Designing a nanobody against Alba

A methionine sits among leucines and an isoleucine on a helix of Alba, an archaeal DNA/RNA-binding protein. Alba is our target, and the binder is a 121-residue nanobody.

Target sequence: MSAQPSSIYIGKKPLLNYVLAAMINFNSGVDTVILKARGNMIGKAVDVARMVIERMLNTVKIEDIKIDSEFIEQEGGGKRRVSTIEITLKHELA

Starting nanobody: QVQLVESGGGLVQAGGSLRLSCAASGFTFSVWRMEWYRQAPGKEREGLAFISSDGHGTRYADSVKGRFTISRDNAKNTVYLQMNSLKPEDTAVYYCNVKVFGPEFTSKDYWGQGTQVTVSA

Predicted complex (target, then binder):
Amino acid sequence: MSAQPSSIYIGKKPLLNYVLAAMINFNSGVDTVILKARGNMIGKAVDVARMVIERMLNTVKIEDIKIDSEFIEQEGGGKRRVSTIEITLKHELA
Amino acid sequence: QVQLVESGGGLVQAGGSLRLSCAASGFTFSVWRMEWYRQAPGKEREGLAFISSDGHGTRYADSVKGRFTISRDNAKNTVYLQMNSLKPEDTAVYYCNVKVFGPEFTSKDYWGQGTQVTVSA
């Protein structure tokens, strides 16, 4: 079966939970993992990407980084624009 | 303790075939992807192929695509590399590899001692 990209949405769980999820995907044969985050989770997504690369012994590379924005609903009404990131990690034969 | 033992190397004429085996022990073989590498004298180690834990996902380096086939038998804890249409440029020591992580979530890189493949013109 060809590998289909997996997306991991970065949230409030411990950092290592996301790192482990990505490593498990790559170990199972997925070629591509996309880390998705917004707002104050963007720095965490960057940390996850760096740790995955290090812990996979540089067999995983950043293929693409996509930066954009979206609107979210605020408590009390109205909308607020937040930054978003998608970090595409790809397993490559070294 | 993790052990990987390659076998099946030897001397073969160009155009010939060899099948390498890698016997694995000391870890849960069936949950980890496996890889084959080679290293010719004076050159950097080159990744050749990988196979997913269940055996259904494979990828190949461009230099061997169409000529080499990776496979695994999880019941025998063995990964294979079928090498066809061999060229003198394929002369190298061939290694199998696994990257595992334990409770500390730090990967360790395990290699076999390698098996020599020599392809004569």
């Amino acid at each position: 079966m060809s590998a289909q990209p997996s997306s991991i949405y970065i949230g409030k769980k411990p950092l290592l939970n996301y790192v482990l999820a990505a490593m498990i995907n790559f170990n199972s044969g997925v070629d591509t993992v996309i880390l998705k985050a917004r707002g104050n989770m963007i720095g965490k997504a960057v940390d996850v990407a760096r740790m995955v690369i290090e812990r996979m012994l540089n067999t995983v590379k950043i293929e693409d980084i996509k930066i954009d924005s979206e609107f979210i609903e605020q408590e009390g009404g109205g909308k607020r624009r937040v930054s978003t990131i998608e970090i595409t990690l790809k397993h490559e034969l070294a | 303790q993790v052990q990987l033992v390659e076998s099946g190397g030897g001397l073969v004429q160009a155009g010939g075939s060899l099948r390498l085996s890698c016997a694995a022990s000391g870890f849960t073989f069936s949950v980890w992807r496996m890889e084959w590498y080679r290293q010719a004298p004076g050159k950097e180690r080159e990744g050749l192929a990988f196979i997913s834990s269940d055996g259904h996902g494979t990828r190949y380096a461009d230099s061997v695509k169409g000529r080499f086939t990776i496979s695994r038998d999880n019941a025998k804890n063995t990964v294979y590399l079928q090498m066809n249409s061999l060229k003198p440029e394929d002369t190298a020591v061939y290694y199998c590899n696994v990257k595992v992580f334990g409770p500390e979530f730090t990967s360790k890189d395990y290699w076999g001692q390698g098996t020599q493949v020599t392809v004569s013109a």

Numbering runs sequentially along each chain, without an antibody scheme. All structures and outcomes here are computed, not measured. Each design is built on the current lead and compared with it. The first lead is the starting nanobody, which has no reliable predicted position on Alba.

Q: Does S52L/F105D hurt or help binding to Alba?

A: It is predicted to hurt. A serine in the binder's CDR2 loop becomes leucine, and a CDR3 phenylalanine becomes an acid. Neither version docks convincingly, so contacts cannot explain the loss.

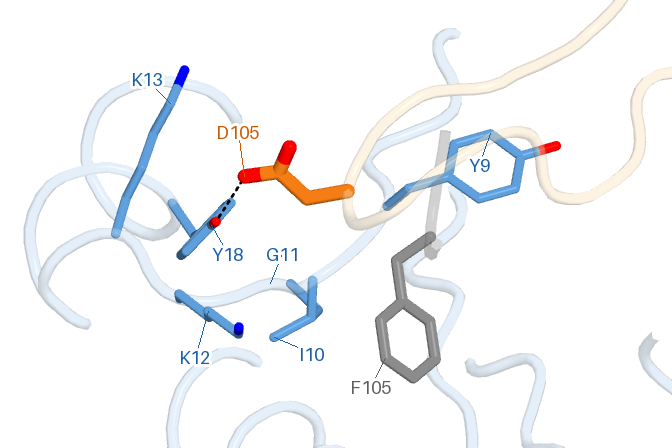
F105D near target Y9, K12, K13 and Y18, with the old binder overlaid on the new pose, the old side chain gray, the new one orange and the target blue. Each close-up shows one of several predicted models, with close polar atoms joined by dashes; a bond that most other predictions lack is treated as absent in the text.

Q: Is G47A/S53F/S107N/D109R harmful or helpful?

A: Harmful, the prediction suggests. The framework gains a methyl group and CDR2 an aromatic ring, while CDR3 takes an amide and a charge reversal. The binder's placement stays uncertain.

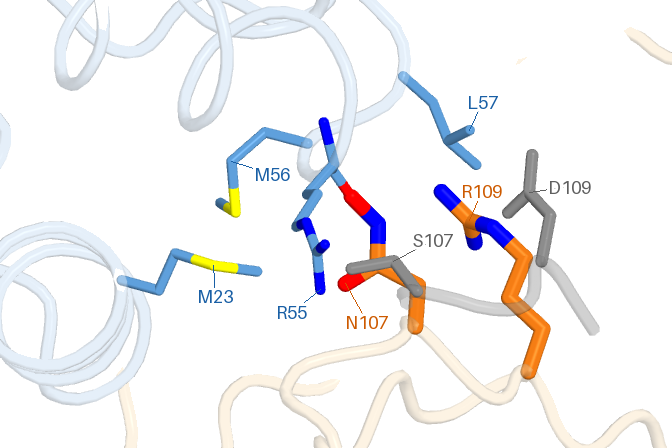
S107N and D109R beside target M23, R55, M56 and L57.

Q: Does L48R/F50L reduce affinity?

A: Yes, it reduces predicted affinity. A hydrophobic framework residue becomes charged and CDR2 loses a ring, with no dependable interface to show which matters.

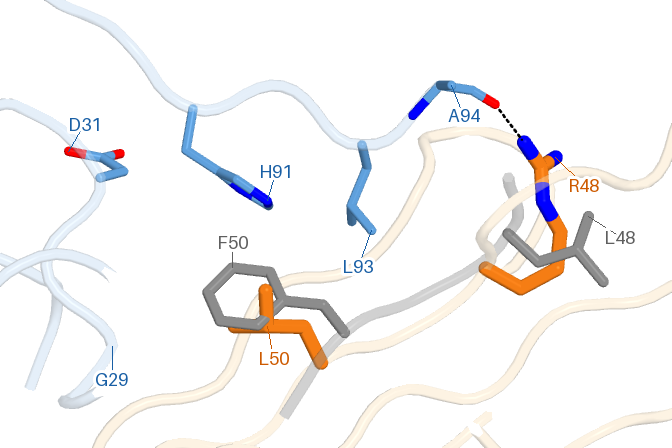
L48R and F50L with target G29, D31, H91, L93 and A94.

Q: Does S52V/D109N hurt or help?

A: It hurts modelled binding. CDR2 trades a hydroxyl for a branched hydrocarbon, and CDR3 loses a negative charge. The pose remains unresolved.

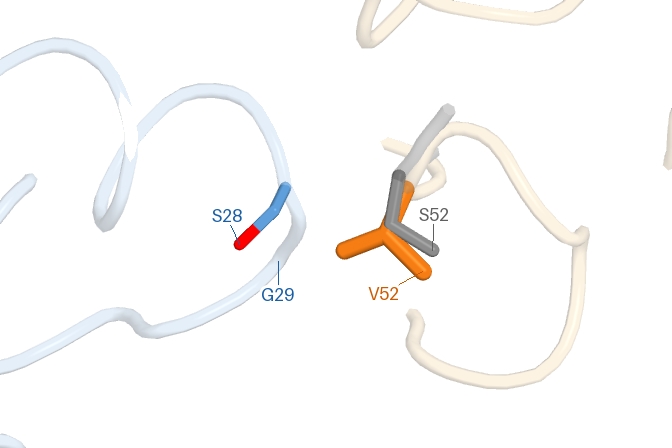
S52V next to target S28 and G29.

Q: Is S30Y/V100L/S107L harmful or helpful?

A: Harmful, going by the computation. Larger side chains in CDR1 and CDR3 offer more nonpolar surface, yet no credible interface forms.

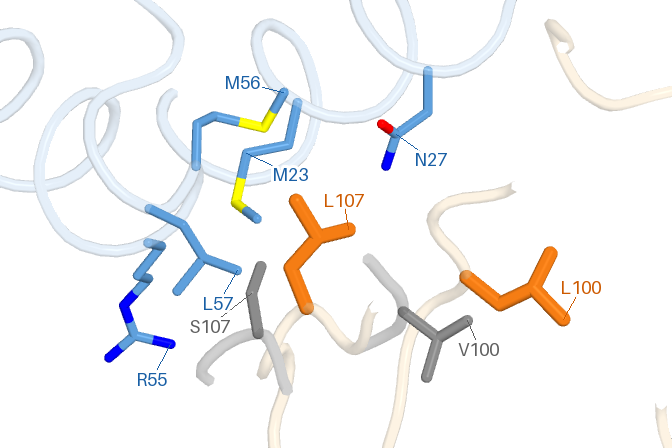
V100L and S107L with target M23, N27, R55, M56 and L57.

Q: Does S52T/F101M/F105S/T106A reduce affinity?

A: Yes, computed affinity falls. CDR3 loses both phenylalanines and a threonine, while CDR2 gains a methyl group. There are no trustworthy contacts to compare.

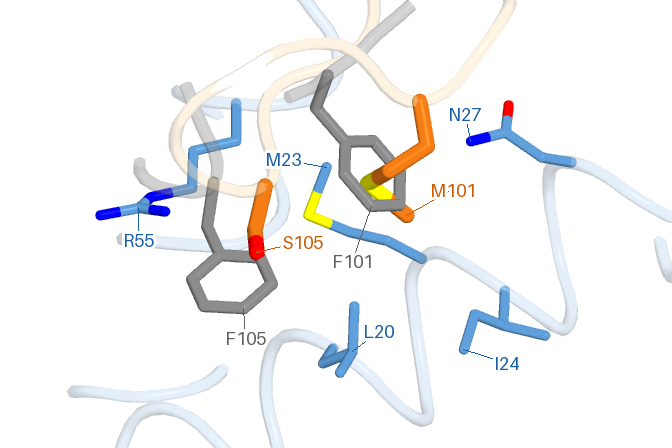
F101M and F105S near target L20, M23, I24, N27 and R55.

Q: Does F50V/F101L/E104W/D109Y hurt or help?

A: It is expected to hurt. Phenylalanines in CDR2 and CDR3 become aliphatic, and two CDR3 acids become aromatic. The docking is too uncertain to supply a reason.

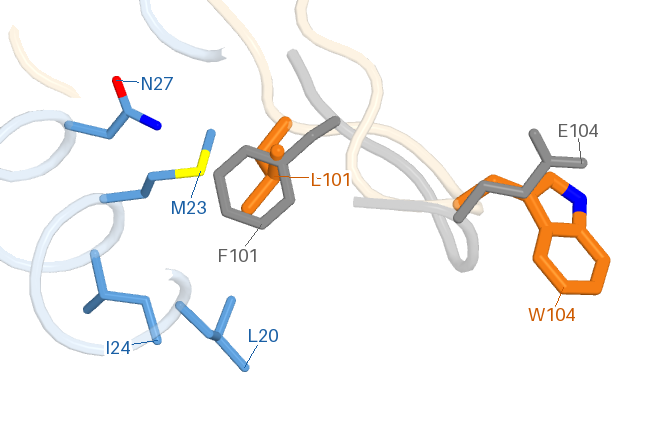
F101L and E104W beside target L20, M23, I24 and N27.

Q: Is E46S/K99R/E104A/T106S harmful or helpful?

A: Harmful, as modelled. The framework and CDR3 each lose an acid, alongside two conservative CDR3 substitutions. This more positive binder still has no clear site.

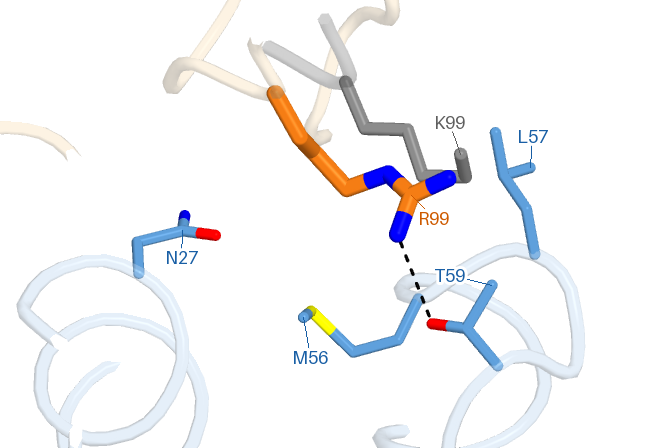
K99R with target N27, M56, L57 and T59.

Q: Does G47A/F50A/S53R/F105Y reduce affinity?

A: Yes, it is predicted to. A framework glycine becomes alanine, CDR2 loses a ring and gains a charge, and a CDR3 ring gains a hydroxyl. Without a settled pose, the cause is unknown.

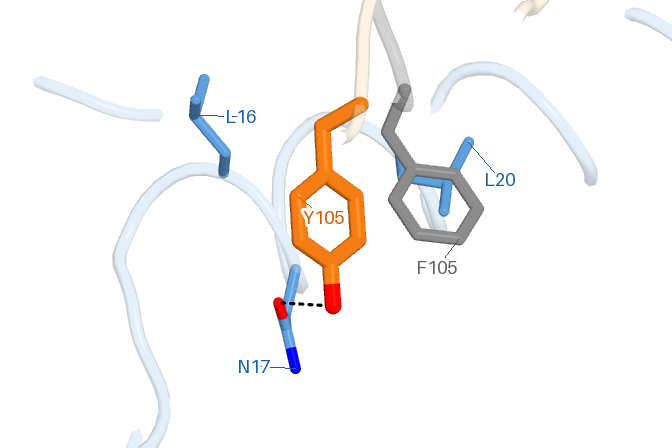
F105Y near target L16, N17 and L20, with the old binder overlaid on the new pose.

Q: Does G47R/F101L hurt or help?

A: Neither, as predicted binding is about the same. A framework arginine and a smaller CDR3 side chain leave the placement in doubt. The starting nanobody is still the current lead.

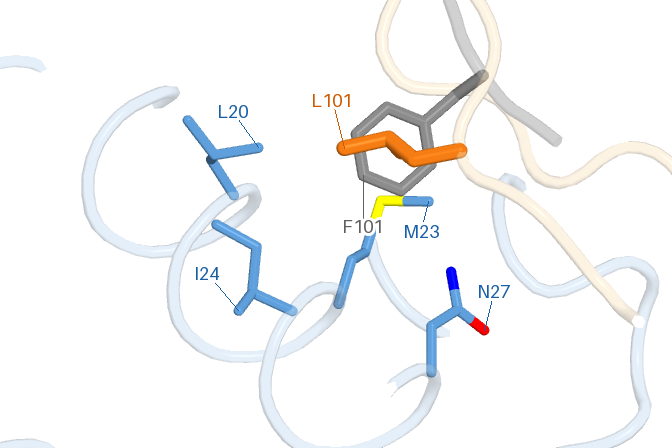
F101L with target L20, M23, I24 and N27.

Q: Is S53V/E104F/F105L/S107L harmful or helpful?

A: Helpful, the prediction suggests, and a defined interface appears where none could be read before. In CDR3, L105 lies against the target's helical L16, V19 and L20, while L107 meets target M23, M56 and L57. The backbones of binder F104 and L105 hydrogen-bond to target R55. In CDR2, V53 rests on target S28, and their backbones share a hydrogen bond.

The two leucines plausibly suit this patch because they cover nonpolar side chains. No single substitution can take the credit, though, and S107L also appears in an earlier losing design. All four carry forward into the current lead.

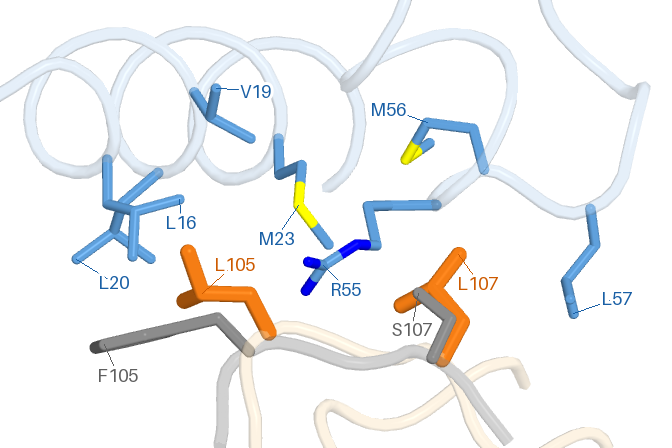
F105L and S107L with target L16, V19, L20, M23, R55, M56 and L57.

Q: Does A49K/F50D reduce affinity?

A: Yes, modelled affinity drops. In the current lead, framework A49 grazes target L93, and F50 in CDR2 rests on target G29 and L93. With both positions charged, the pose becomes unreliable. Burying charge beside a leucine is probably costly, as is losing the ring. Neither substitution is kept.

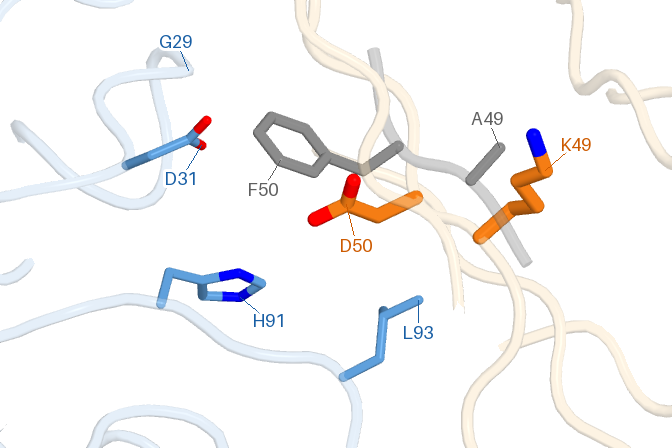
A49K and F50D near target G29, D31, H91 and L93.

Q: Does F29G/F101L hurt or help?

A: It helps predicted binding. Binder position 29, in CDR1, makes no consistent contact before or after. In CDR3, F101 covers target L20, M23 and I24, whereas L101 only brushes M23. Meanwhile W32 in CDR1 settles onto target M23 and I24 and makes a backbone hydrogen bond to N27. Hydrogen bonds from binder V31 to target N27, and from binder R33 to target F26 and N27, are lost.

The smaller leucine may make room for the tryptophan. However, earlier designs containing F101L show no gain, so any benefit may depend on this pose or on F29G. The pair joins the current lead.

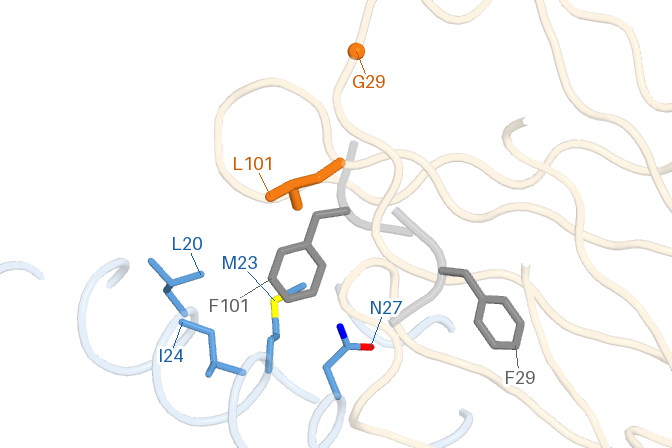
F29G and F101L with target L20, M23, I24 and N27.

Q: Is F50Y/S52G/L101W/L105V harmful or helpful?

A: Very harmful, by the computation, and the pose shifts. In CDR2, Y50 keeps the contacts with target H91 and L93 but loses N27, and G52 gives up serine's light touch on N27. In CDR3, V105 retains target L20 and gains a backbone hydrogen bond to R55, but no longer reaches L16, V19 or M23.

Binder W101 now occupies target L20 and M23, while binder W32 leaves M23, I24 and N27 for M56. A bulky ring at 101 may displace W32, and valine may be too short at 105, but these effects cannot be separated. The current lead stands.

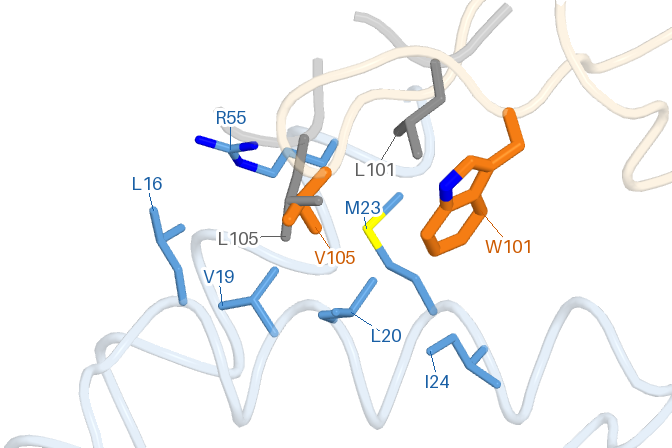
L101W and L105V beside target L16, V19, L20, M23, I24 and R55.

Q: Does F50M/F104I/L105R/L107W reduce affinity?

A: Yes, predicted affinity falls sharply. All four positions touch the target in the current lead. Binder F50 meets N27, H91 and L93, F104 meets L16 and R55, L105 spans L16, V19, L20 and M23, and L107 lies on M23. After the substitutions, no convincing pose remains. Arginine on the hydrophobic helix is a likely culprit, though the others may contribute. The design is dropped.

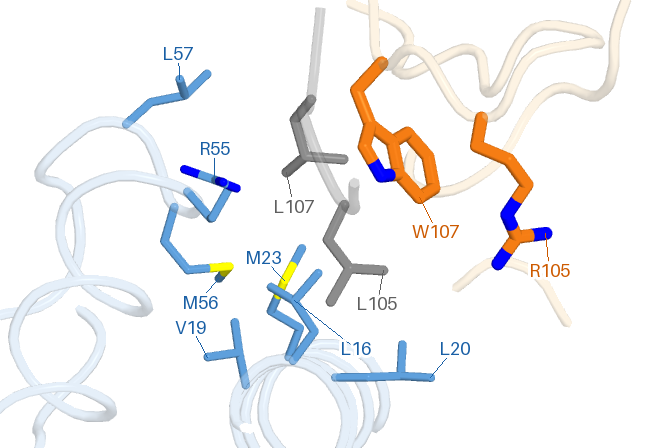
L105R and L107W, overlaid on the earlier design's pose, with target L16, V19, L20, M23, R55, M56 and L57.

Q: Does V53G/G102L/T106I hurt or help?

A: It greatly helps predicted binding. In CDR2, V53 has no lasting contact by this stage, and G53 just reaches target N27. In CDR3, position 102 has no stable contact either way, and I106 leans on target R55 as threonine does. Elsewhere, binder R33 gains a hydrogen bond to target N27, and framework Y37 meets target A94.

Glycine may let CDR2 sit closer, and isoleucine may better suit the hydrocarbon stem of R55, but such modest changes do not fully explain so large a gain. All three substitutions are kept.

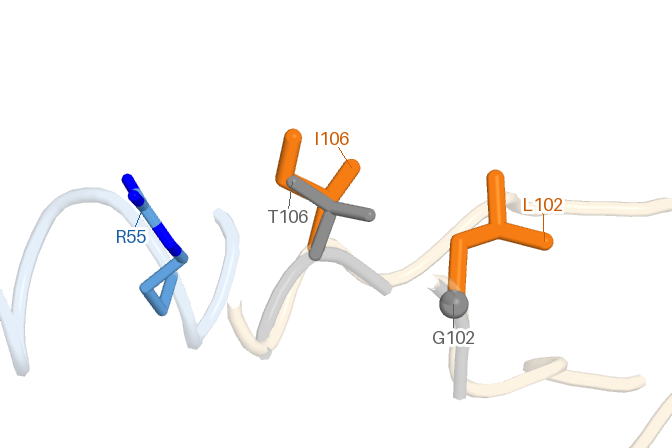
G102L and T106I with target R55.

That design is the best overall, with far better predicted binding than the start and a confidently modelled interface. It carries F29G/S53G/F101L/G102L/E104F/F105L/T106I/S107L.

Final nanobody: QVQLVESGGGLVQAGGSLRLSCAASGFTGSVWRMEWYRQAPGKEREGLAFISGDGHGTRYADSVKGRFTISRDNAKNTVYLQMNSLKPEDTAVYYCNVKVLLPFLILKDYWGQGTQVTVSA

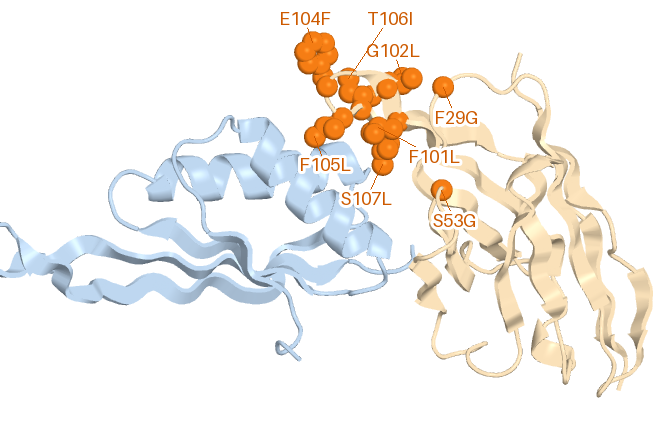
The final complex, with Alba pale blue, the nanobody pale orange and the side chains that differ from the start as orange spheres.

Against Alba, the predictions favor a hydrophobic CDR3 laid across the helical patch around M23. Leucine at binder position 105 covers target L16, V19, L20 and M23, and leucine at 107 covers M23 and L57. Target R55 is held by nonpolar packing from binder L105 and I106 and a hydrogen bond from the backbone of 104. In CDR1, tryptophan at 32 links target M23 and I24 to the polar N27, apparently most easily when position 101 is modest in size.

They also favor keeping the starting residues that grip the target's N27, the nearby loop and the C-terminal end. Binder R33 hydrogen-bonds to N27 and H91, while R59 bonds to H91 and lies against G29 and D31. The ring of binder F50 covers N27, H91 and L93, and framework Y37 and the backbone of G47 hold target A94.

The predictions disfavor charge at binder positions 49, 50 and 105, a shorter side chain at 105, and a large aromatic at 101. Each of these warnings comes from substitutions made in groups, so it is an inference about the individual position.